Client: A cysteine lies among leucines at this site on an Actinomycetes HIT family protein.

The target is: MIDGCKFCALSASPEALIVGSVYVLPDAYPVTPHHVLVIPLRHCSDYFEMTQVELTDTHRALQRLRACLVRDGVEGFNVGWNCGDAAGQTVCHAHCHLIPRRLGDMVDPTGGVRGVIPWRQKYAAMESAPSHSSSVTGSAVGL

The starting minibinder is: SNNLTFEERYDKFMAPDSLRMLKKTIEQLEKMKDIEKIRKKVRELKQILKNMERFKAWLDKKGFKKYKKLKKKGEKLVEKLDKKLEAADAAAN

The predicted pose of the binder on its target:
Amino acid sequence: MIDGCKFCALSASPEALIVGSVYVLPDAYPVTPHHVLVIPLRHCSDYFEMTQVELTDTHRALQRLRACLVRDGVEGFNVGWNCGDAAGQTVCHAHCHLIPRRLGDMVDPTGGVRGVIPWRQKYAAMESAPSHSSSVTGSAVGL
Amino acid sequence: SNNLTFEERYDKFMAPDSLRMLKKTIEQLEKMKDIEKIRKKVRELKQILKNMERFKAWLDKKGFKKYKKLKKKGEKLVEKLDKKLEAADAAAN
Repeated sequence: MIDGCKFCALSASPEALIVGSVYVLPDAYPVTPHHVLVIPLRHCSDYFEMTQVELTDTHRALQRLRACLVRDGVEGFNVGWNCGDAAGQTVCHAHCHLIPRRLGDMVDPTGGVRGVIPWRQKYAAMESAPSHSSSVTGSAVGL
Repeated sequence: SNNLTFEERYDKFMAPDSLRMLKKTIEQLEKMKDIEKIRKKVRELKQILKNMERFKAWLDKKGFKKYKKLKKKGEKLVEKLDKKLEAADAAAN
């Protein structure tokens, strides 16, 4: 437990959905309906600091959550961690995103997690790097 | 009670969040003007309404009353916006 860590504090909630060494939290800013986080109870900074037990429990939680979500018409999932500031991690406590997907929720989902760099999501053609952006230097990778 | 399956614990855990999402989605659609954004969000609202048929069983008395009101409002909004989308599609042709 680290003082001032939001995810450490939330792990103590009496209504937390716990699976072994991890717990489930609805994302405060869901990308799609029922986007949840799977978070180790122990404070560790990112995915690479998680123990084997925590990784096994995360997988178990994800399998169970998937079974629940398919009942709701979910047809696919993006699963992942943001590790470090450069990858957009904002809370320094490991948390796995489980993002439910349904056909038609975007025009062309091909590429999936490649979309972390939006103009590199598609395989078939390189889109130009943004000419106007507050945060992107990806113009240098132009392929 | 203490013999809930994981699926039941998930449904109980997520029911308040699902109700909150229903309310938020209705509110967003009421303010939305962009036809393509409306098209996507109406699809989302329809799915949330469908899923609430299972989640409603896990709401407390106050939550269930709120659900009944939001269900009516959401269904009316879907009907209204489906007509708006049809009209927009016809005008584009």

Consultant: That cysteine, target C68, lines a hydrophobic patch with L17 and L65. Binder helix 1 covers it, while helix 2 reaches target D72 and nearby loops. Every structure and outcome here is computed, with no binding measured.

Client: Binder D17, in helix 1, grazes target P26 and H34. True or false: D17Y would favor binding.

Consultant: True, by a large predicted margin. The tyrosine rests against target P26, and helix 2 gains contacts with target R102 and H34. An aromatic ring probably suits proline's nonpolar face better than a carboxylate does. This becomes the current lead.

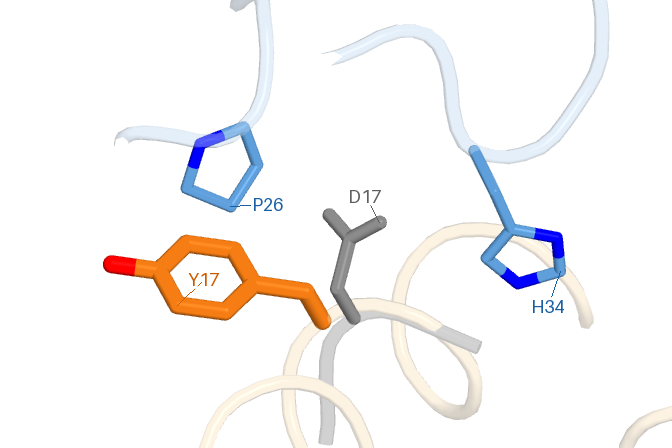
D17Y beside target P26 and H34, with the old side chain gray, the new one orange and target residues blue. These views use one predicted model apiece and draw its polar contacts as dashes; a bond that most other predictions lack is treated as absent in the text.

Client: Binder E7, in helix 1, lies against target C68 and R71. Would E7W hurt the current lead's grip?

Consultant: No, predicted binding holds steady. Tryptophan keeps both partners and adds target A67, but gains and losses elsewhere may cancel out. We keep E7.

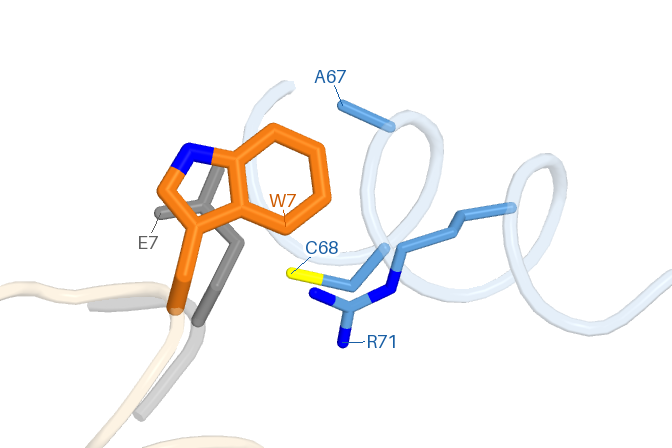
E7W with target A67, C68 and R71.

Client: Binder D11, in helix 1, forms a salt bridge with target R71. Can you tell me whether D11Y damages the interface?

Consultant: No, binding is expected to hold. Tyrosine hydrogen-bonds to target D72 while binder E7 pairs with R71, which plausibly compensates. The current lead stays.

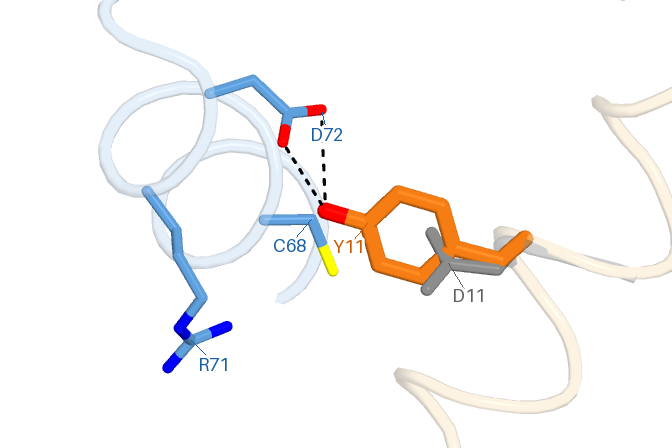
D11Y with target C68, R71 and D72.

Client: Binder M14, in helix 1, nestles among target P26, H34 and V36. True or false: M14T would favor binding.

Consultant: False; it is predicted to disfavor binding. Threonine only brushes target H34, which also loses its contacts with binder S18 and M21. The side chain seems too short for this space.

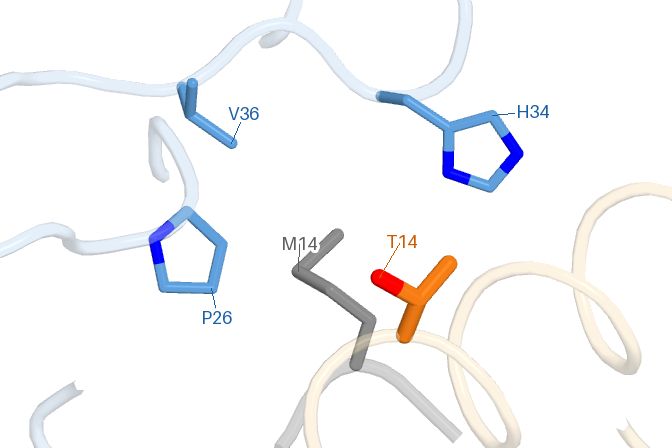
M14T with target P26, H34 and V36.

Client: Binder Y10, in helix 1, covers target L17, L65 and C68. Would Y10S hurt the grip?

Consultant: Yes, modelled binding weakens greatly. Serine scarcely reaches those residues, so removing the ring probably leaves the hydrophobic patch poorly covered.

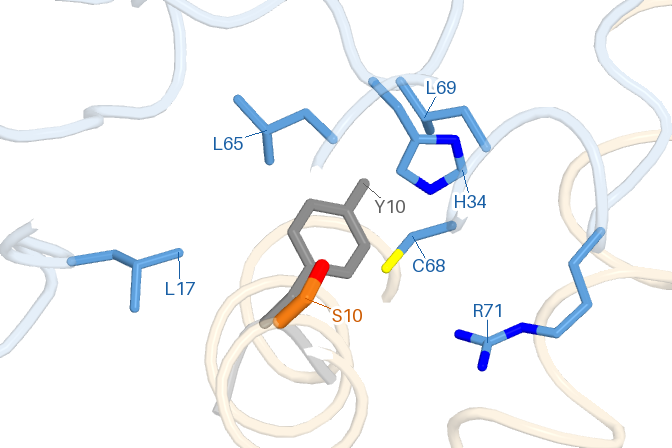
Y10S with target residues including L17, L65 and C68.

Client: A helical turn away, binder F6 contacts target L17, V19, R64, L65 and C68. Does F6Q damage the interface?

Consultant: Yes, predicted binding suffers. Glutamine retains only target R64; its polar amide is presumably a poor match for the nonpolar side chains the ring touches.

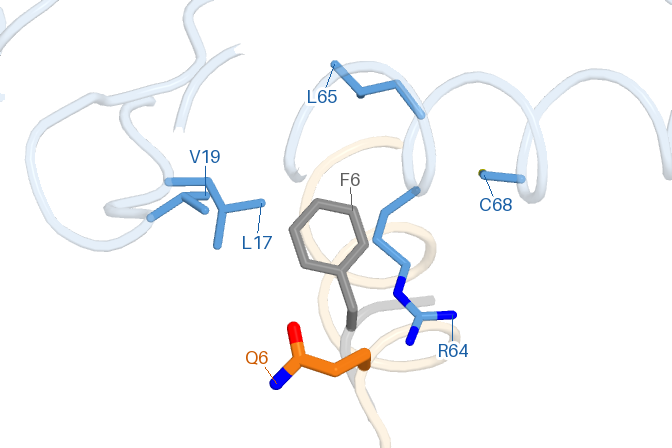
F6Q with target L17, V19, R64, L65 and C68.

Client: This step returns to binder Y10, over target L17, L65 and C68. True or false: Y10W would favor binding.

Consultant: False; computed binding is weaker. Tryptophan reaches target V36 and L69 but leaves L17, and binder M14 loses V36. The bigger ring may disturb its neighbors' fit.

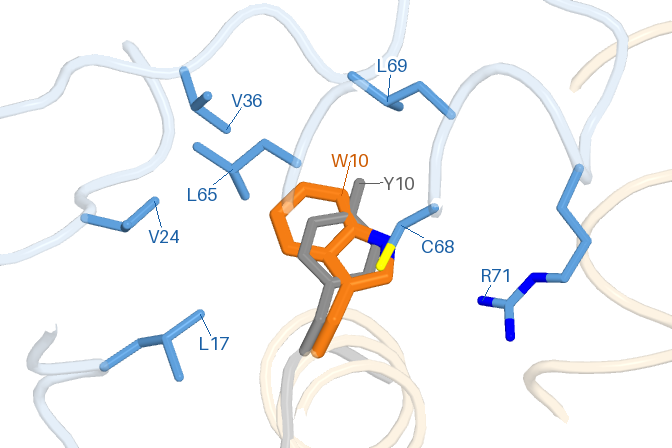
Y10W with target residues including L17, V36, L65, C68 and L69.

Client: Binder R9, in helix 1, lies along target L17 and hydrogen-bonds to the backbone of I18. Would R9F hurt the grip?

Consultant: Yes, the predicted loss is large. The binder cannot be placed reliably, so its new contacts are unknown. Phenylalanine's ring cannot make that hydrogen bond, which may contribute.

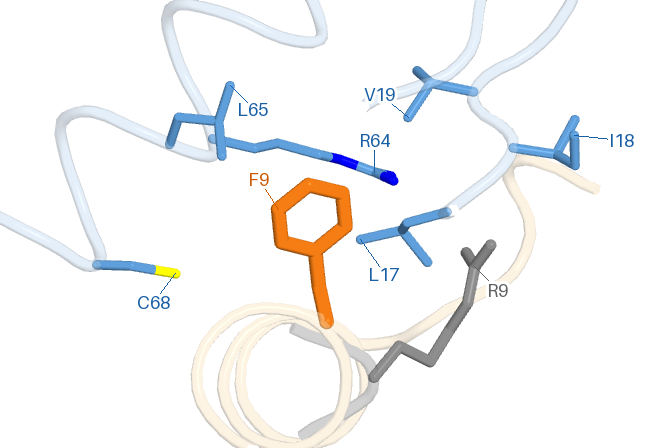
R9F with target residues including L17, I18 and V19.

Client: In helix 2, binder E44 touches P33 on a target loop. Can you tell me whether E44R damages the interface?

Consultant: Yes, binding is expected to suffer. Yet arginine keeps target P33 and adds a hydrogen bond to the V31 backbone, so the contacts don't explain the decline.

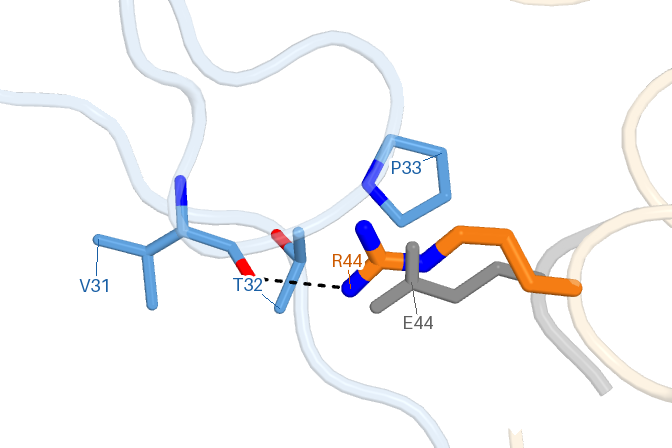
E44R with target V31, T32 and P33.

Client: Back to binder D11 and its salt bridge with target R71. True or false: D11V would favor binding.

Consultant: False; predicted binding drops. Valine finds no lasting partner, and binder R54 loses contact with target R71. Binder E7 again pairs with R71, but that seems insufficient when position 11 contributes nothing.

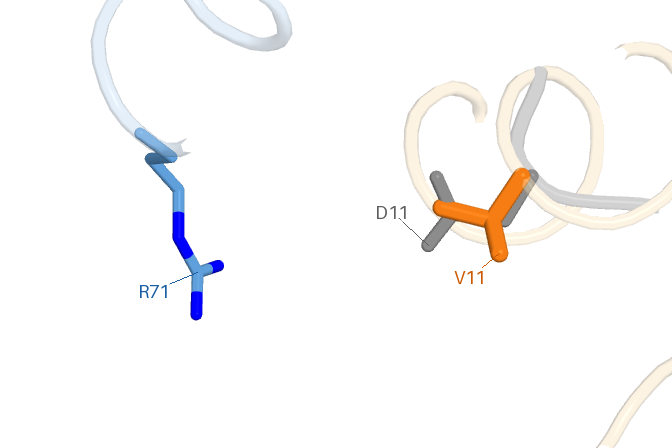
D11V with target R71.

Client: Binder F55, in helix 2, leans on target H34. Would F55L hurt the grip?

Consultant: No, modelled binding is about the same. Leucine only skims the histidine, suggesting that close packing here is dispensable in the current lead. We keep F55.

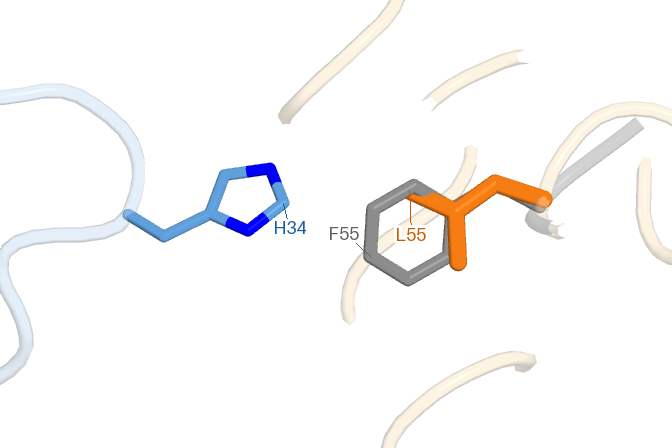
F55L with target H34.

Client: Does Y10Q, replacing the binder's ring against target L17, L65 and C68, damage the interface?

Consultant: Yes, predicted binding suffers badly, and no dependable bound arrangement emerges. With no contacts to read, I can only infer that a polar amide suits this greasy patch poorly.

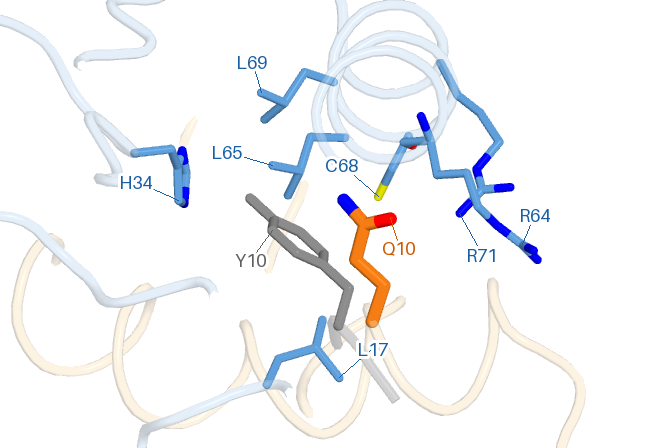
Y10Q with target residues including L17, L65 and C68.

Client: Consider binder M14 again, against target P26, H34 and V36. True or false: M14Q would favor binding.

Consultant: False; it is expected to disfavor binding. Glutamine loses target P26 and hardly meets H34 or V36. It is close to methionine in length, so nonpolar character probably matters as well as reach.

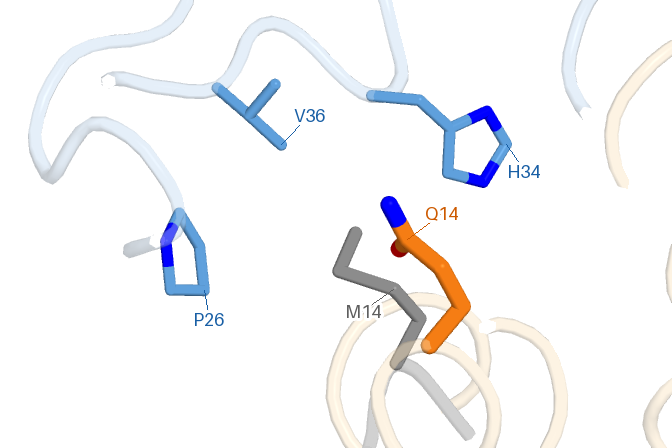
M14Q with target P26, H34 and V36.

Client: Binder N51, in helix 2, hydrogen-bonds to target H34 and touches D72. Would N51A hurt the grip?

Consultant: No, it improves predicted binding. Alanine keeps only the contact with target D72. Perhaps the hydrogen bond does not repay the cost of burying an amide, and alanine also favors helices. The current lead now carries D17Y and N51A.

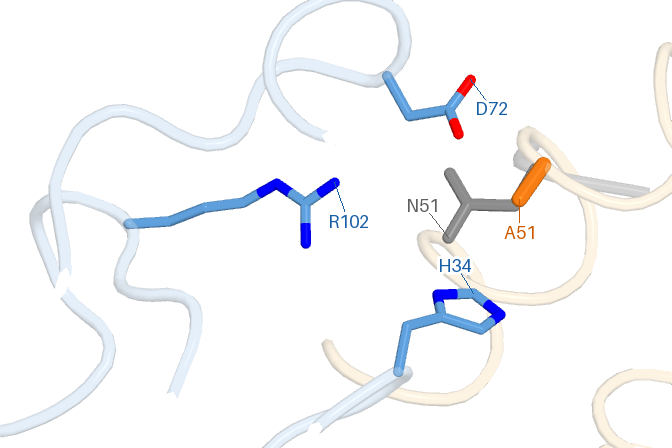
N51A with target H34, D72 and R102.

Client: In that design, binder Y10 still covers target L17, L65 and C68. Can you tell me whether Y10L damages the interface?

Consultant: Yes, computed binding falls sharply. Leucine keeps those partners and adds target R64, but binder F6 loses target L65 and C68, and binder E7 loses C68. Tyrosine's shape may seat its neighbors in a way that hydrophobicity alone cannot.

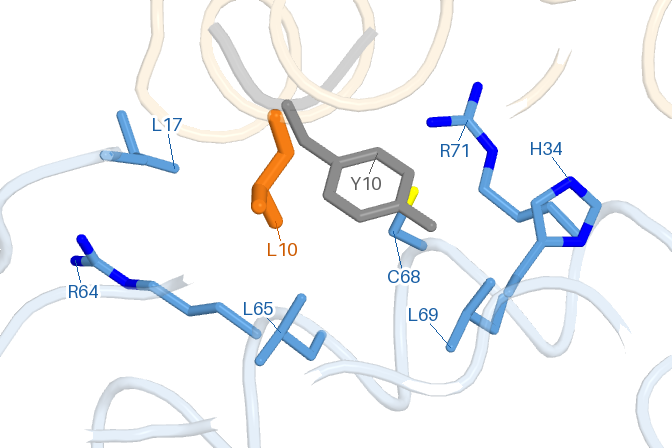
Y10L with target residues including L17, R64, L65 and C68.

Client: This step revisits binder F55, against target H34. True or false: F55I would favor binding.

Consultant: False; predicted binding is weaker. Like leucine, isoleucine makes only glancing contact with the histidine, so contacts don't separate them. Its branching near the backbone may suit the helix less, or the ring may matter more with N51A present.

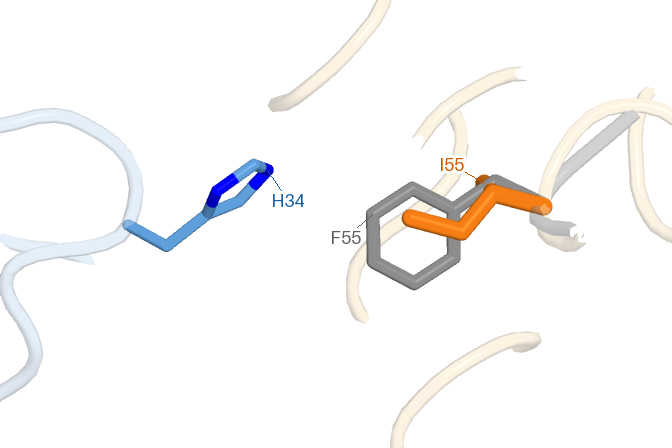
F55I with target H34.

Client: Binder Q47, in helix 2, touches and hydrogen-bonds to target R102. Would Q47V hurt the grip?

Consultant: No, binding is expected to hold steady. Valine sits against target P33 and R102, so added nonpolar contact may offset the lost hydrogen bond. We keep Q47.

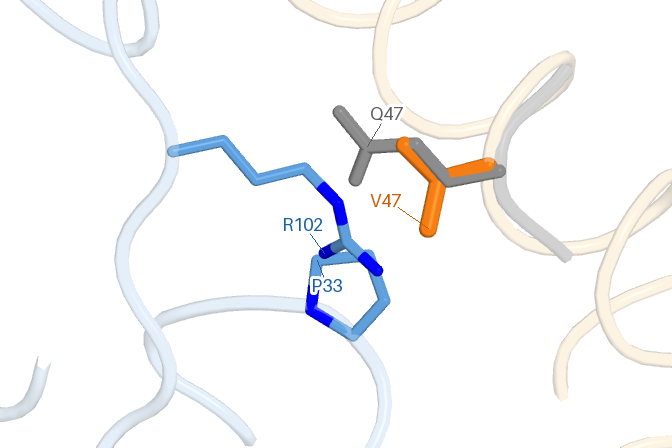
Q47V with target P33 and R102.

Client: D11K reverses the charge of the binder aspartate paired with target R71. Does that mutation damage the interface?

Consultant: Yes, predicted binding suffers. Lysine makes no stable target contact, and binder M14 loses target P26, although binder E7 picks up the salt bridge. Repulsion may contribute, but valine's similar result points to the missing contact.

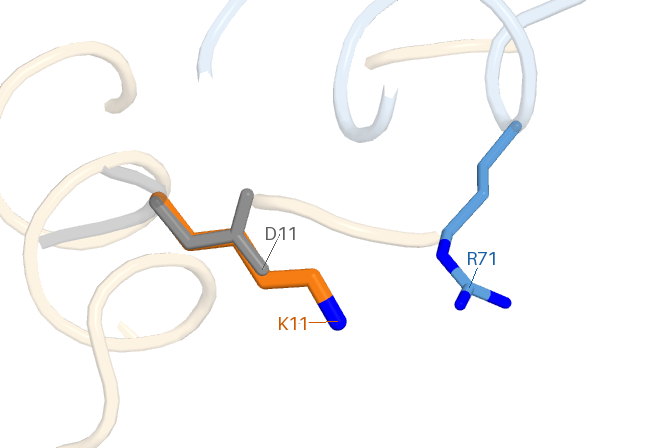
D11K with target R71.

Client: Which design ranks highest overall?

Consultant: The one carrying D17Y and N51A. Its predicted binding is far better than the start's, and its interface is modelled with confidence.

Its sequence is: SNNLTFEERYDKFMAPYSLRMLKKTIEQLEKMKDIEKIRKKVRELKQILKAMERFKAWLDKKGFKKYKKLKKKGEKLVEKLDKKLEAADAAAN

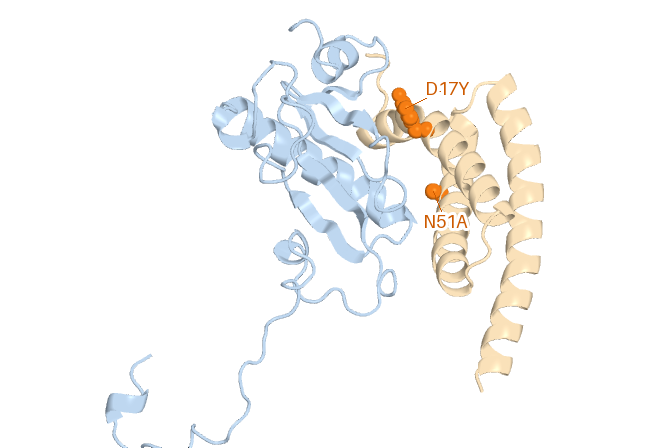
The final complex, with the target pale blue, the binder pale orange and the D17Y and N51A side chains as orange spheres.

Client: So what does this target want from a binder?

Consultant: The predictions favor an interface carried mainly by binder helix 1. Its F6 and Y10 cover the target's L17, L65 and C68 patch, with tyrosine preferred at 10 over smaller, polar, aliphatic and larger replacements. Around target P26, they favor a long nonpolar side chain at binder position 14 and tyrosine at 17. Binder position 9 does better with arginine, which reaches the target backbone, and 11 with a side chain that engages target R71 or D72.

On binder helix 2, they favor small alanine at 51 and glutamate over arginine at 44. Position 47 accepts glutamine or valine, and 55 accepts phenylalanine or, at least alongside N51, leucine. They disfavor glutamine at 6, 10 or 14, short side chains at 10 or 14, phenylalanine at 9, valine or lysine at 11, and isoleucine at 55.